# Mutational analysis of a nanobody designed against a ribonuclease P protein

The target was the ribonuclease P protein component from Candidatus Falkowbacteria, or possibly one domain of it: MLPKANRLLKKEDFQKAWKGGGSFYTKNLGFKLRKTTNTTLKLGVVVSNKISKLATVRNKIKRQIREAVHSHIKDIAPGGYDLVIIALPNILKKPLEDIRKDVVIALNCFKILKK

The starting binder was a nanobody (VHH): QVQLVESGGGLVRTGGSLRLSCAASGSGILPLSFKWYRQAPGLQREWIATINPFGRTEYASSVEGRFTGSRENEETVYLYLNNLEPEDTAVYYCEVYNYLSDTYYWGQGTQVTVSS

Modelled complex:
Amino acid sequence: MLPKANRLLKKEDFQKAWKGGGSFYTKNLGFKLRKTTNTTLKLGVVVSNKISKLATVRNKIKRQIREAVHSHIKDIAPGGYDLVIIALPNILKKPLEDIRKDVVIALNCFKILKK
Amino acid sequence: QVQLVESGGGLVRTGGSLRLSCAASGSGILPLSFKWYRQAPGLQREWIATINPFGRTEYASSVEGRFTGSRENEETVYLYLNNLEPEDTAVYYCEVYNYLSDTYYWGQGTQVTVSS
């Protein structure tokens, strides 16, 4: 479970990350990352009705994305980061392992993993 | 609330080119997906292109290879119309979808007229 301290709660911070952040995407997920003056990573996750009209499906996908990021929190380089992830339509029918792989690839591409 | 402005339409000869633009504005409006539609007189509105929040594009078969969509930034997209034919004459509409609010917005459209 991703702690509240690692959750991106303010809409203003979400919009700043989206507008000004670096981008990376896969077939399944899109990523925006903004470096901040904070000391932690904060994660925002978006799974819209375009992905599924069923709330149970959207919530499962959100939990899977949060778990994938949470498993790497201790591997993140020191510093503050706002990370926003959105689900893309291809994510349906993908196992959790594909979500985990996409997250690792993105964190590596953003170069925020410890060496 | 989102405001949309399409522009770039006009009169052009067969074989000509135009660049349409769609600009969205408003607070809290990101992330956005854009779609282009067109409607000729007496016909149903036709989807022609999608540009996702990261710039990935899809096209209807009727325009693939001639039309190219691109994302300038988070709030503005272009549609390049090449090798235009009289059958491309239509009002071109931009639709914007906001992934956070699950809401759709439409512009007023821009007229494209292709003369023989």

The site comprised a helical stretch of the target (K11, F14, Q15, W18, K19), strands bearing Y25, G30, F31, K32, V46 and I86, and a loop containing S48, N49 and K50. The binder's CDR1 faced the helix, CDR2 met W18 and the strands, and CDR3 reached F14, V46, I86 and the loop. Its framework residues E74 and E75 formed salt bridges with target K32 and K19, respectively.

All structures and outcomes were computed, and none was measured. Residues are numbered sequentially along each chain, not by an antibody scheme. Each variant was made from the best design so far, the incumbent, and compared with it.

## 1. I29S and L100V

Following I29S and L100V, the complex was predicted to be about equally stable. In the binder's CDR1, S29 met target K19, whereas isoleucine had only grazed Q15. In CDR3, the shorter V100 retained target F14 but no longer reached V46. The incumbent was kept.

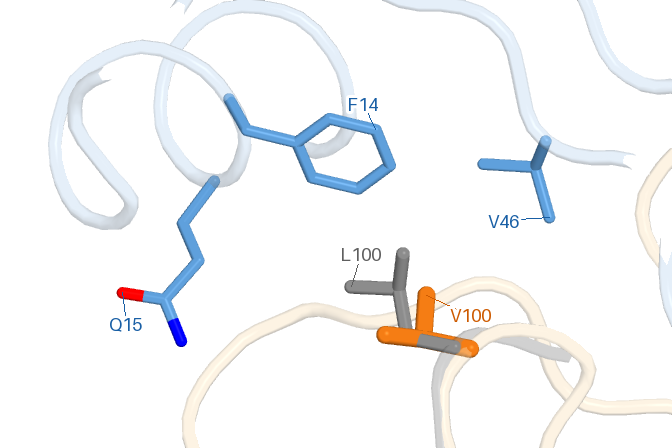
L100V beside target F14, Q15 and V46, with the old side chain gray, the new one orange and target residues blue. Throughout, dashed lines are the polar contacts of just the one model drawn; the text follows the consensus of the predictions, so the two can differ.

## 2. F54T and Y99R

With F54T and Y99R, predicted affinity fell sharply, and the pair was discarded. The binder's F54 had lain against target W18, Y25, G30, F31, K32 and I86, and its Y99 against S48 and I86. The variant could not be placed reliably, perhaps because a small polar residue and a charged one replaced rings suited to this largely nonpolar surface.

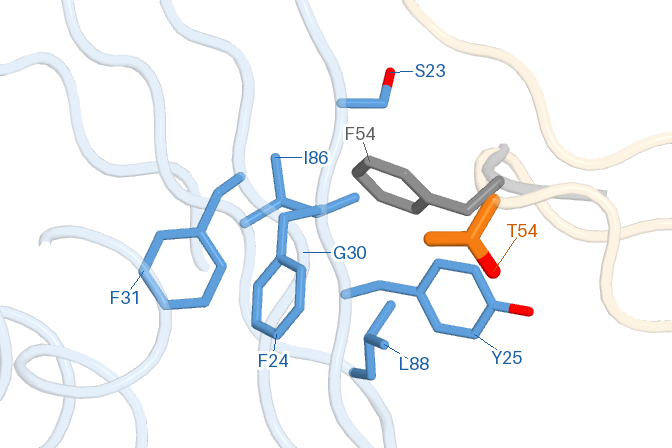
F54T laid onto the earlier design's pose, near target Y25, G30, F31 and I86.

## 3. F54V and Y99S

The F54V/Y99S variant was expected to bind far more weakly than the incumbent and was dropped. Its binding mode was also unresolved. Valine is hydrophobic and serine uncharged, which suggested that the loss of ring surface at one or both positions could be damaging even without an added charge.

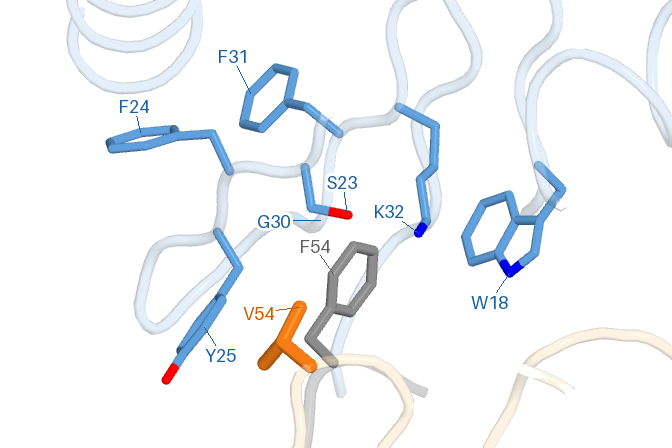
F54V laid onto the earlier design's pose, near target W18, Y25, F31 and K32.

## 4. Y97H and D102A

After Y97H and D102A, the modelled complex was much less stable, so neither was kept. The binder's H97 still touched target K50 but lacked tyrosine's hydrogen bond to S48. A102 only brushed target N49, whereas aspartate had contacted S48 and hydrogen-bonded to the N49 backbone. CDR3 had probably loosened its hold on this polar loop.

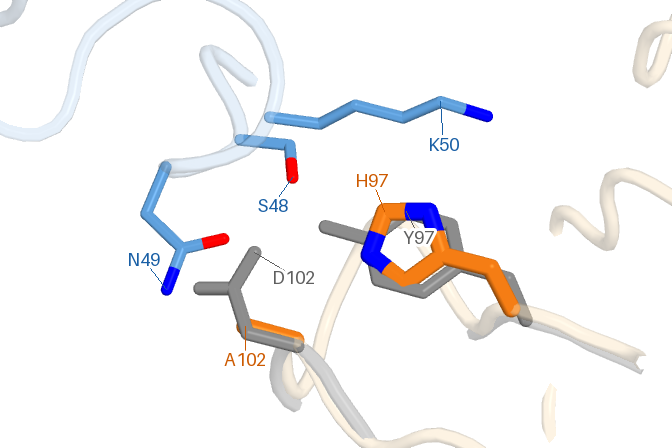
Y97H and D102A beside target S48, N49 and K50.

## 5. L30V and Y97F

When L30V and Y97F were introduced, predicted affinity held roughly steady, and the incumbent remained. The binder's L30 had contacted target W18 and K19 and made a backbone hydrogen bond to Q15, while valine merely skimmed W18. F97 stayed against target S48 and K50 without the hydrogen bond, so the tyrosine hydroxyl appeared dispensable.

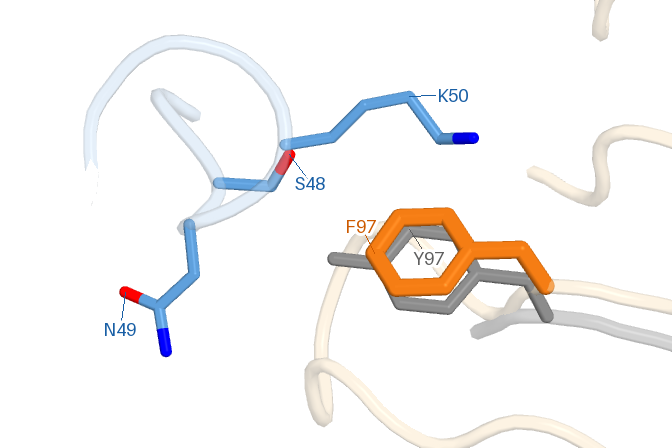
Y97F beside target S48, N49 and K50.

## 6. G28L and D102Y

Much weaker binding was predicted for G28L with D102Y, and the variant was rejected. Binder position 28 remained marginal to target Q15. Y102 kept contact with target S48 and N49 but hydrogen-bonded to the backbone of V47 instead of N49, while binder Y97 gained a hydrogen bond to N49. These contacts did not explain so large a decline.

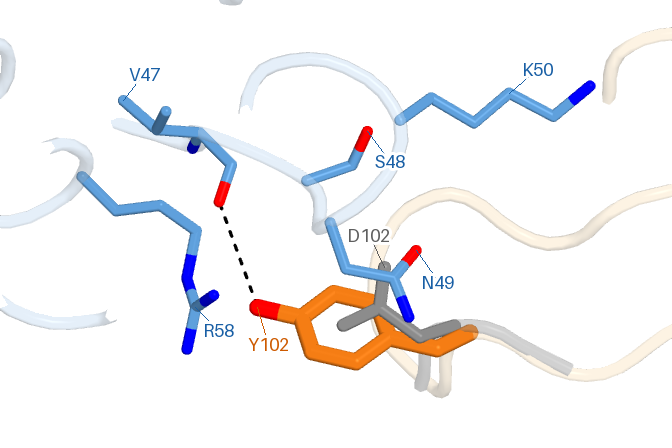
D102Y beside target V47, S48, N49 and R58.

## 7. F54W and Y99R

Following F54W and Y99R, the complex was predicted to be far less stable, and the incumbent stood. No dependable binding geometry emerged. Tryptophan preserved aromatic character at binder position 54 but may have fitted the target's strands poorly. Alternatively, arginine may have suited the surface around target I86 badly.

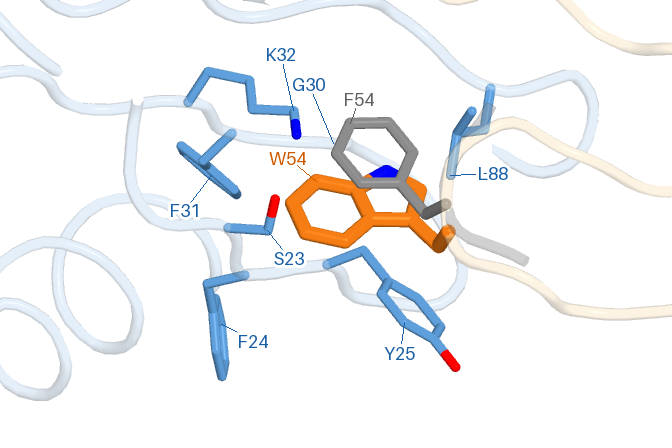
F54W laid onto the earlier design's pose, near target Y25, G30, F31 and K32.

## 8. R56E and L100I

With R56E and L100I, computed affinity dropped steeply, and both were abandoned. The binder's R56, in CDR2, had scarcely met target K27, while L100 had rested against F14 and V46. The variant's position on the target was uncertain, and the old contacts gave no clear reason why a peripheral charge reversal and a leucine isomer should cost so much.

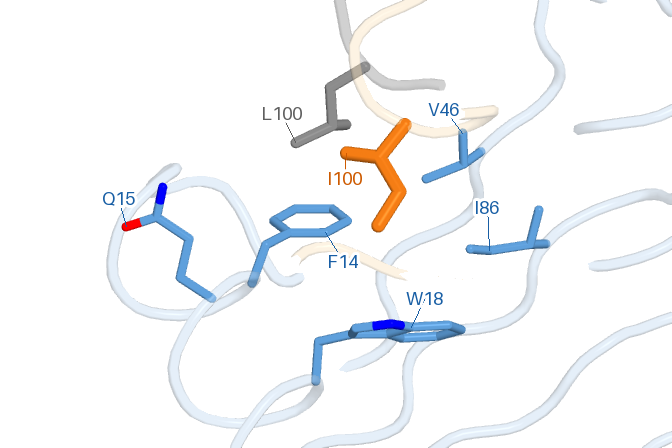
L100I beside target F14, W18, V46 and I86.

## 9. L30F and P31M

The L30F/P31M variant was expected to bind more strongly and became the incumbent. The binder's F30 spread across target K11, F14, Q15 and W18, giving up K19 and the backbone hydrogen bond. M31 retained target W18 and reached V46 in place of proline's contact with F14. Binder L100 shifted from F14 and V46 to K11. The larger CDR1 side chains plausibly covered this hydrophobic patch better, although their contributions could not be separated.

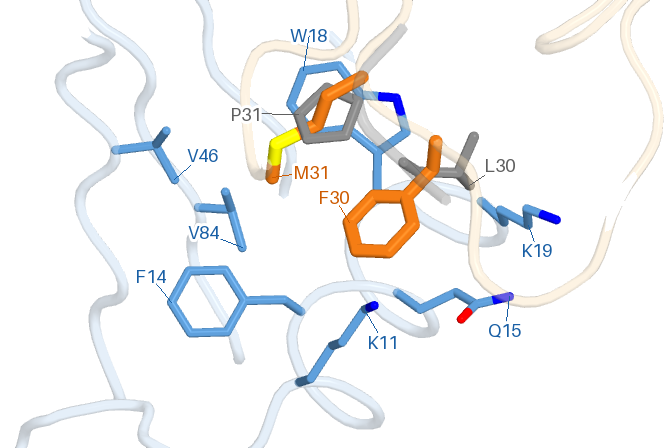
L30F and P31M beside target K11, F14, Q15, W18 and V46.

## 10. F54L and Y99V

After F54L and Y99V, the modelled complex was far less stable, and the pair was set aside. The binder's F54 had spanned target W18 and the strands, and Y99 now bridged K50 and I86. With aliphatic replacements the binder found no well-defined placement, suggesting that hydrophobicity alone was insufficient at one or both positions.

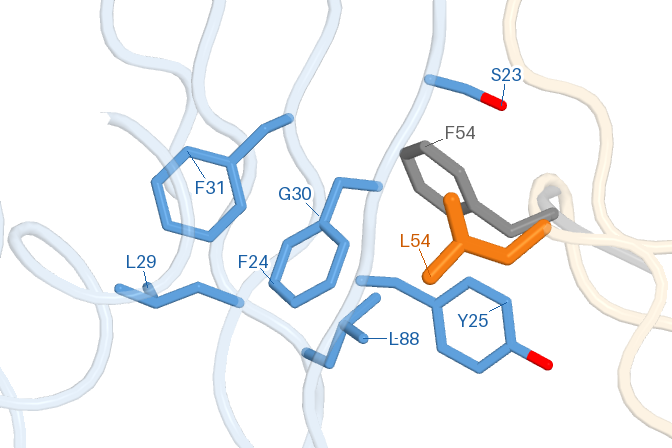
F54L laid onto the earlier design's pose, near target Y25, G30, F31 and L88.

## 11. I29R and P53K

On introducing I29R and P53K, predicted affinity fell greatly, so the incumbent was retained. The binder's I29 had lightly touched target K19, and P53 had lain against W18. The new complex could not be modelled with confidence. Added positive charge near the target's lysines, or loss of proline's rigidity in CDR2, may have been responsible.

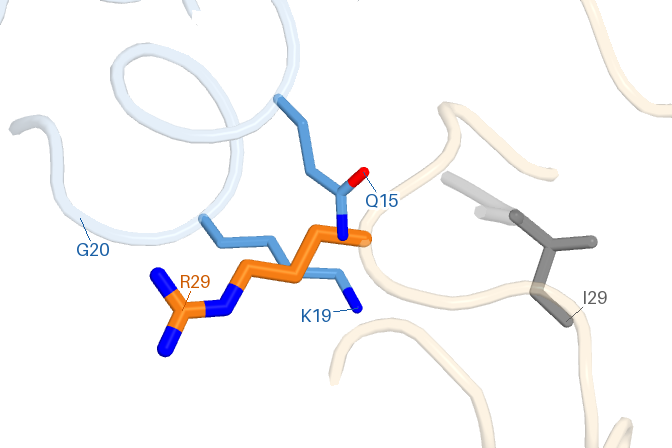
I29R laid onto the earlier design's pose, near target Q15, K19 and G20.

## 12. F30L and M31L

The F30L/M31L variant was predicted to bind far more weakly and was not adopted. The binder's L30 gave up target K11 and F14 while regaining K19, and L31 exchanged V46 for I86. Binder E75 lost its salt bridge to K19, Y99 left I86, and L100 left K11. The leucines apparently disturbed packing well beyond CDR1.

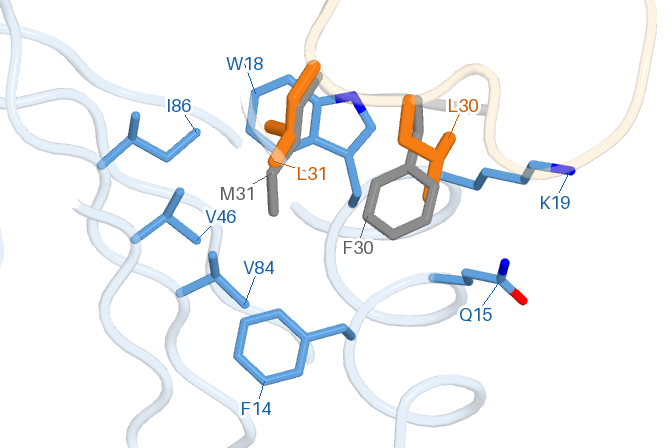
F30L and M31L beside target F14, W18, K19, V46 and I86.

## 13. I29V and Y97G

Following I29V and Y97G, the complex was predicted to be less stable, and both were dropped. Binder position 29 stayed marginal to target K19, but G97 lost tyrosine's hydrogen bond to S48 and its contact with K50. New contacts from binder L100, D102 and Y104 to target F14, S48 and K50, respectively, apparently did not make up for the missing ring.

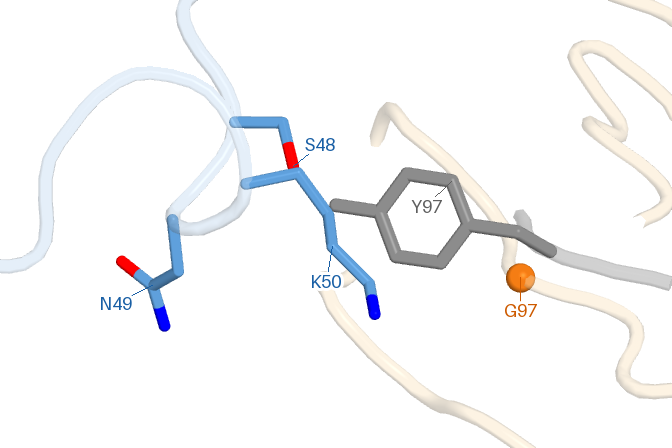
Y97G beside target S48, N49 and K50.

## 14. F30Y and Y97R

With F30Y and Y97R, computed affinity fell, and the incumbent stayed. The binder's Y30 kept target Q15 and W18 but lost K11 and F14, and the E75 salt bridge disappeared. R97 hydrogen-bonded to target N49 instead of S48 but brought positive charge close to K50. Repulsion and poorer coverage of the helix could both have contributed.

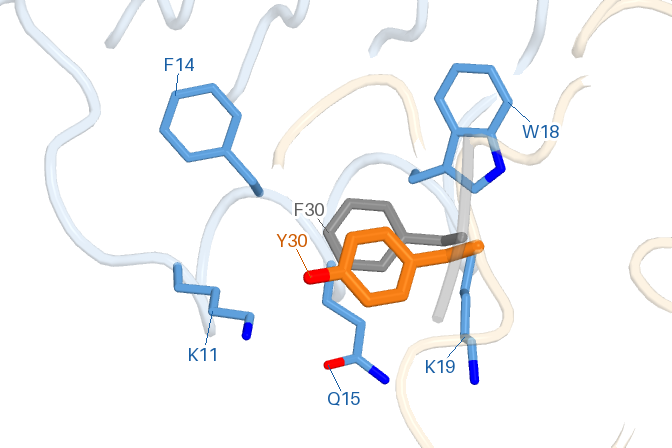
F30Y beside target K11, F14, Q15 and W18.

## 15. F30M and F54W

Far weaker binding was expected of F30M with F54W, and the variant was discarded. The binder's M30 no longer reached target K11. W54 kept target W18, Y25, G30 and I86 but traded F31 and K32 for L88. The larger ring seemed to sit differently on the strands, though the loss of F30 may also have mattered.

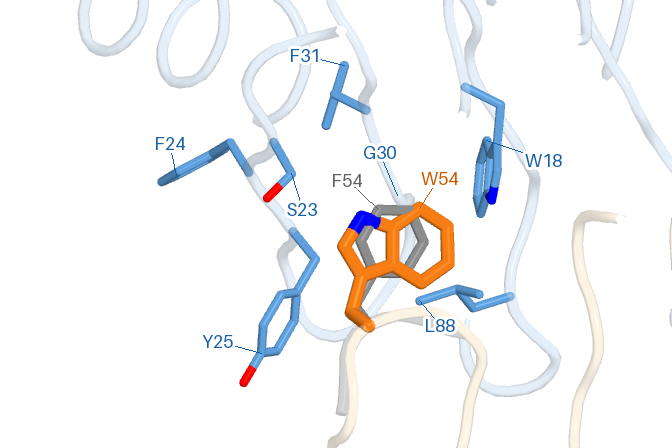
F54W beside target W18, Y25, G30, F31 and L88.

## 16. Y99W and L100F

After Y99W and L100F, the modelled complex was more stable, and this variant became the incumbent. The binder's W99 preserved the contacts with target K50 and I86 and extended to P89. Whereas L100 had reached only target K11, F100 also engaged F14 and V46. Together, the larger rings probably buried more nonpolar surface.

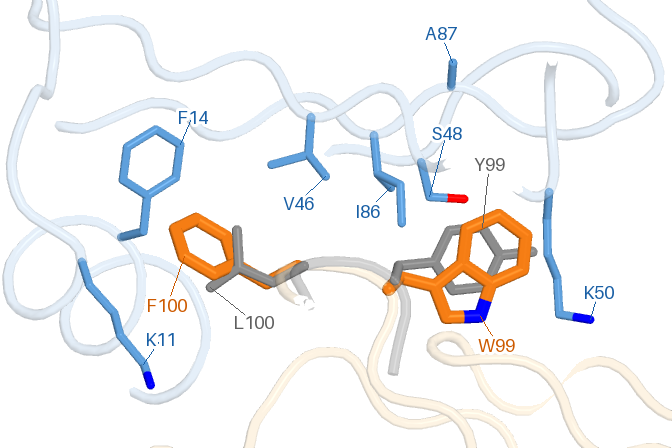
Y99W and L100F beside target K11, F14, V46, K50 and I86.

## 17. G28D and Y97H

When G28D and Y97H were introduced, predicted affinity was essentially unchanged, and the incumbent was kept. The binder's D28 formed a salt bridge with target K11, which glycine had only grazed, and H97 met K50 as tyrosine had. However, the salt bridges of binder E74 and E75 were lost, and W99 exchanged target P89 for L88. Gains and losses may have cancelled.

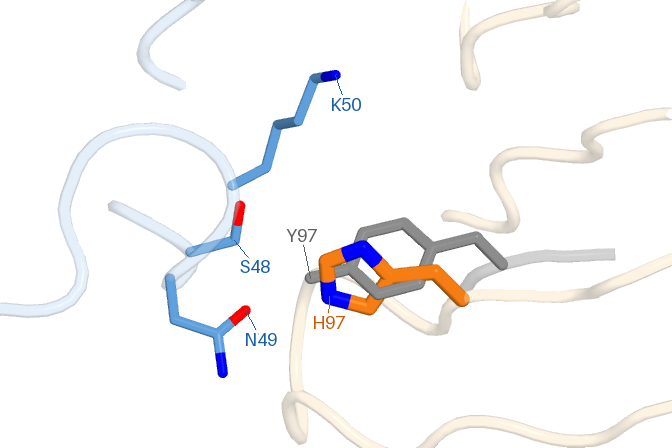
Y97H beside target S48, N49 and K50.

## 18. Y97N and Y104F

The Y97N/Y104F variant was expected to bind more weakly and was rejected. The binder's N97 stayed against target K50 and gained a hydrogen bond to it, while F104 lost the one that tyrosine had made. Binder D102 gained a hydrogen bond to target S48, but E74 lost its salt bridge to K32. The new bonds seemingly could not offset these losses and the removal of the ring at 97.

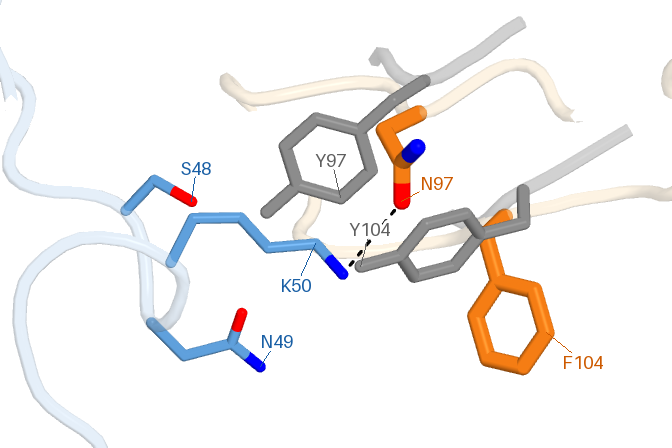
Y97N and Y104F beside target S48, N49 and K50.

## 19. F54W and D102R

Following F54W and D102R, the complex was predicted to be far less stable, and the incumbent remained. The binder's W54 kept target Y25 but left W18, G30 and I86 for L88 and P89. Binder P53 also lost W18, and E74 its salt bridge. R102 lacked the hydrogen bond to the target's N49 backbone and lay near the like-charged R58. Displacement of CDR2 and repulsion were both plausible causes.

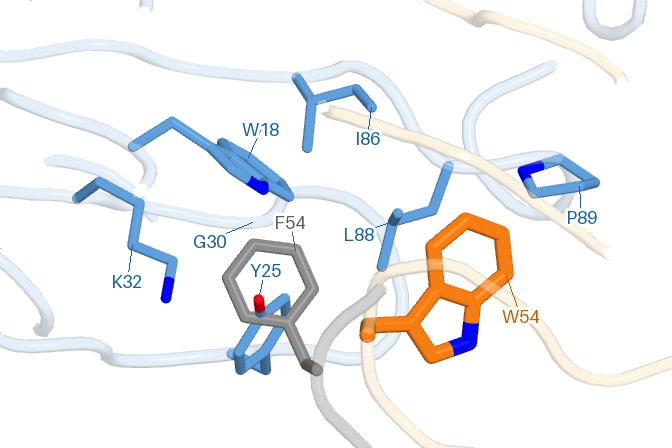
F54W beside target W18, Y25, I86, L88 and P89.

## The final design and the preferences of the target

The best design overall was variant 16, carrying L30F, P31M, Y99W and L100F: QVQLVESGGGLVRTGGSLRLSCAASGSGIFMLSFKWYRQAPGLQREWIATINPFGRTEYASSVEGRFTGSRENEETVYLYLNNLEPEDTAVYYCEVYNWFSDTYYWGQGTQVTVSS

It was predicted to bind far more strongly than the starting nanobody, and its interface was modelled with confidence.

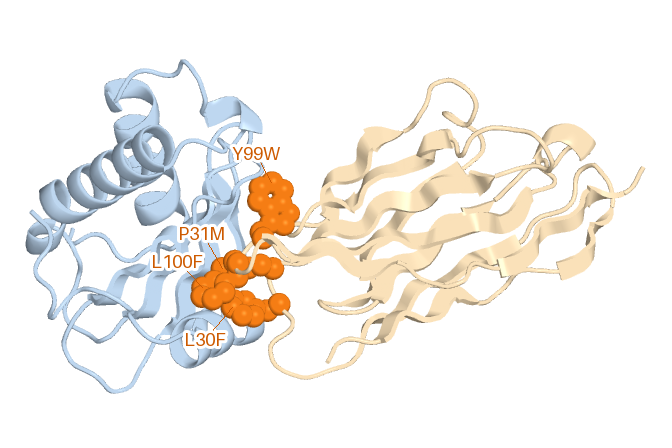
The final complex, with the target pale blue, the binder pale orange and side chains that differ from the start as orange spheres.

Because mutations came in pairs, preferences at single positions remained inferences. The predictions favored broad hydrophobic coverage of target F14, W18, V46 and I86, supplied by phenylalanine at binder positions 30 and 100, methionine at 31 and tryptophan at 99. They also favored keeping binder F54 against target W18 and the strands, since every variant replacing it, whether with a smaller or a larger residue, fared far worse.

At the target's S48–K50 loop, the predictions favored a ring at binder position 97, where tyrosine, phenylalanine and histidine could each be accommodated, and aspartate at 102 to bond with the N49 backbone. The hydroxyl of binder Y104 and the acidic E74 and E75 complemented target lysines, although these salt bridges did not appear indispensable. The changes to avoid were replacing F54 or D102, putting a small residue at 97 or 99, and adding lysine or arginine opposite this lysine-rich surface.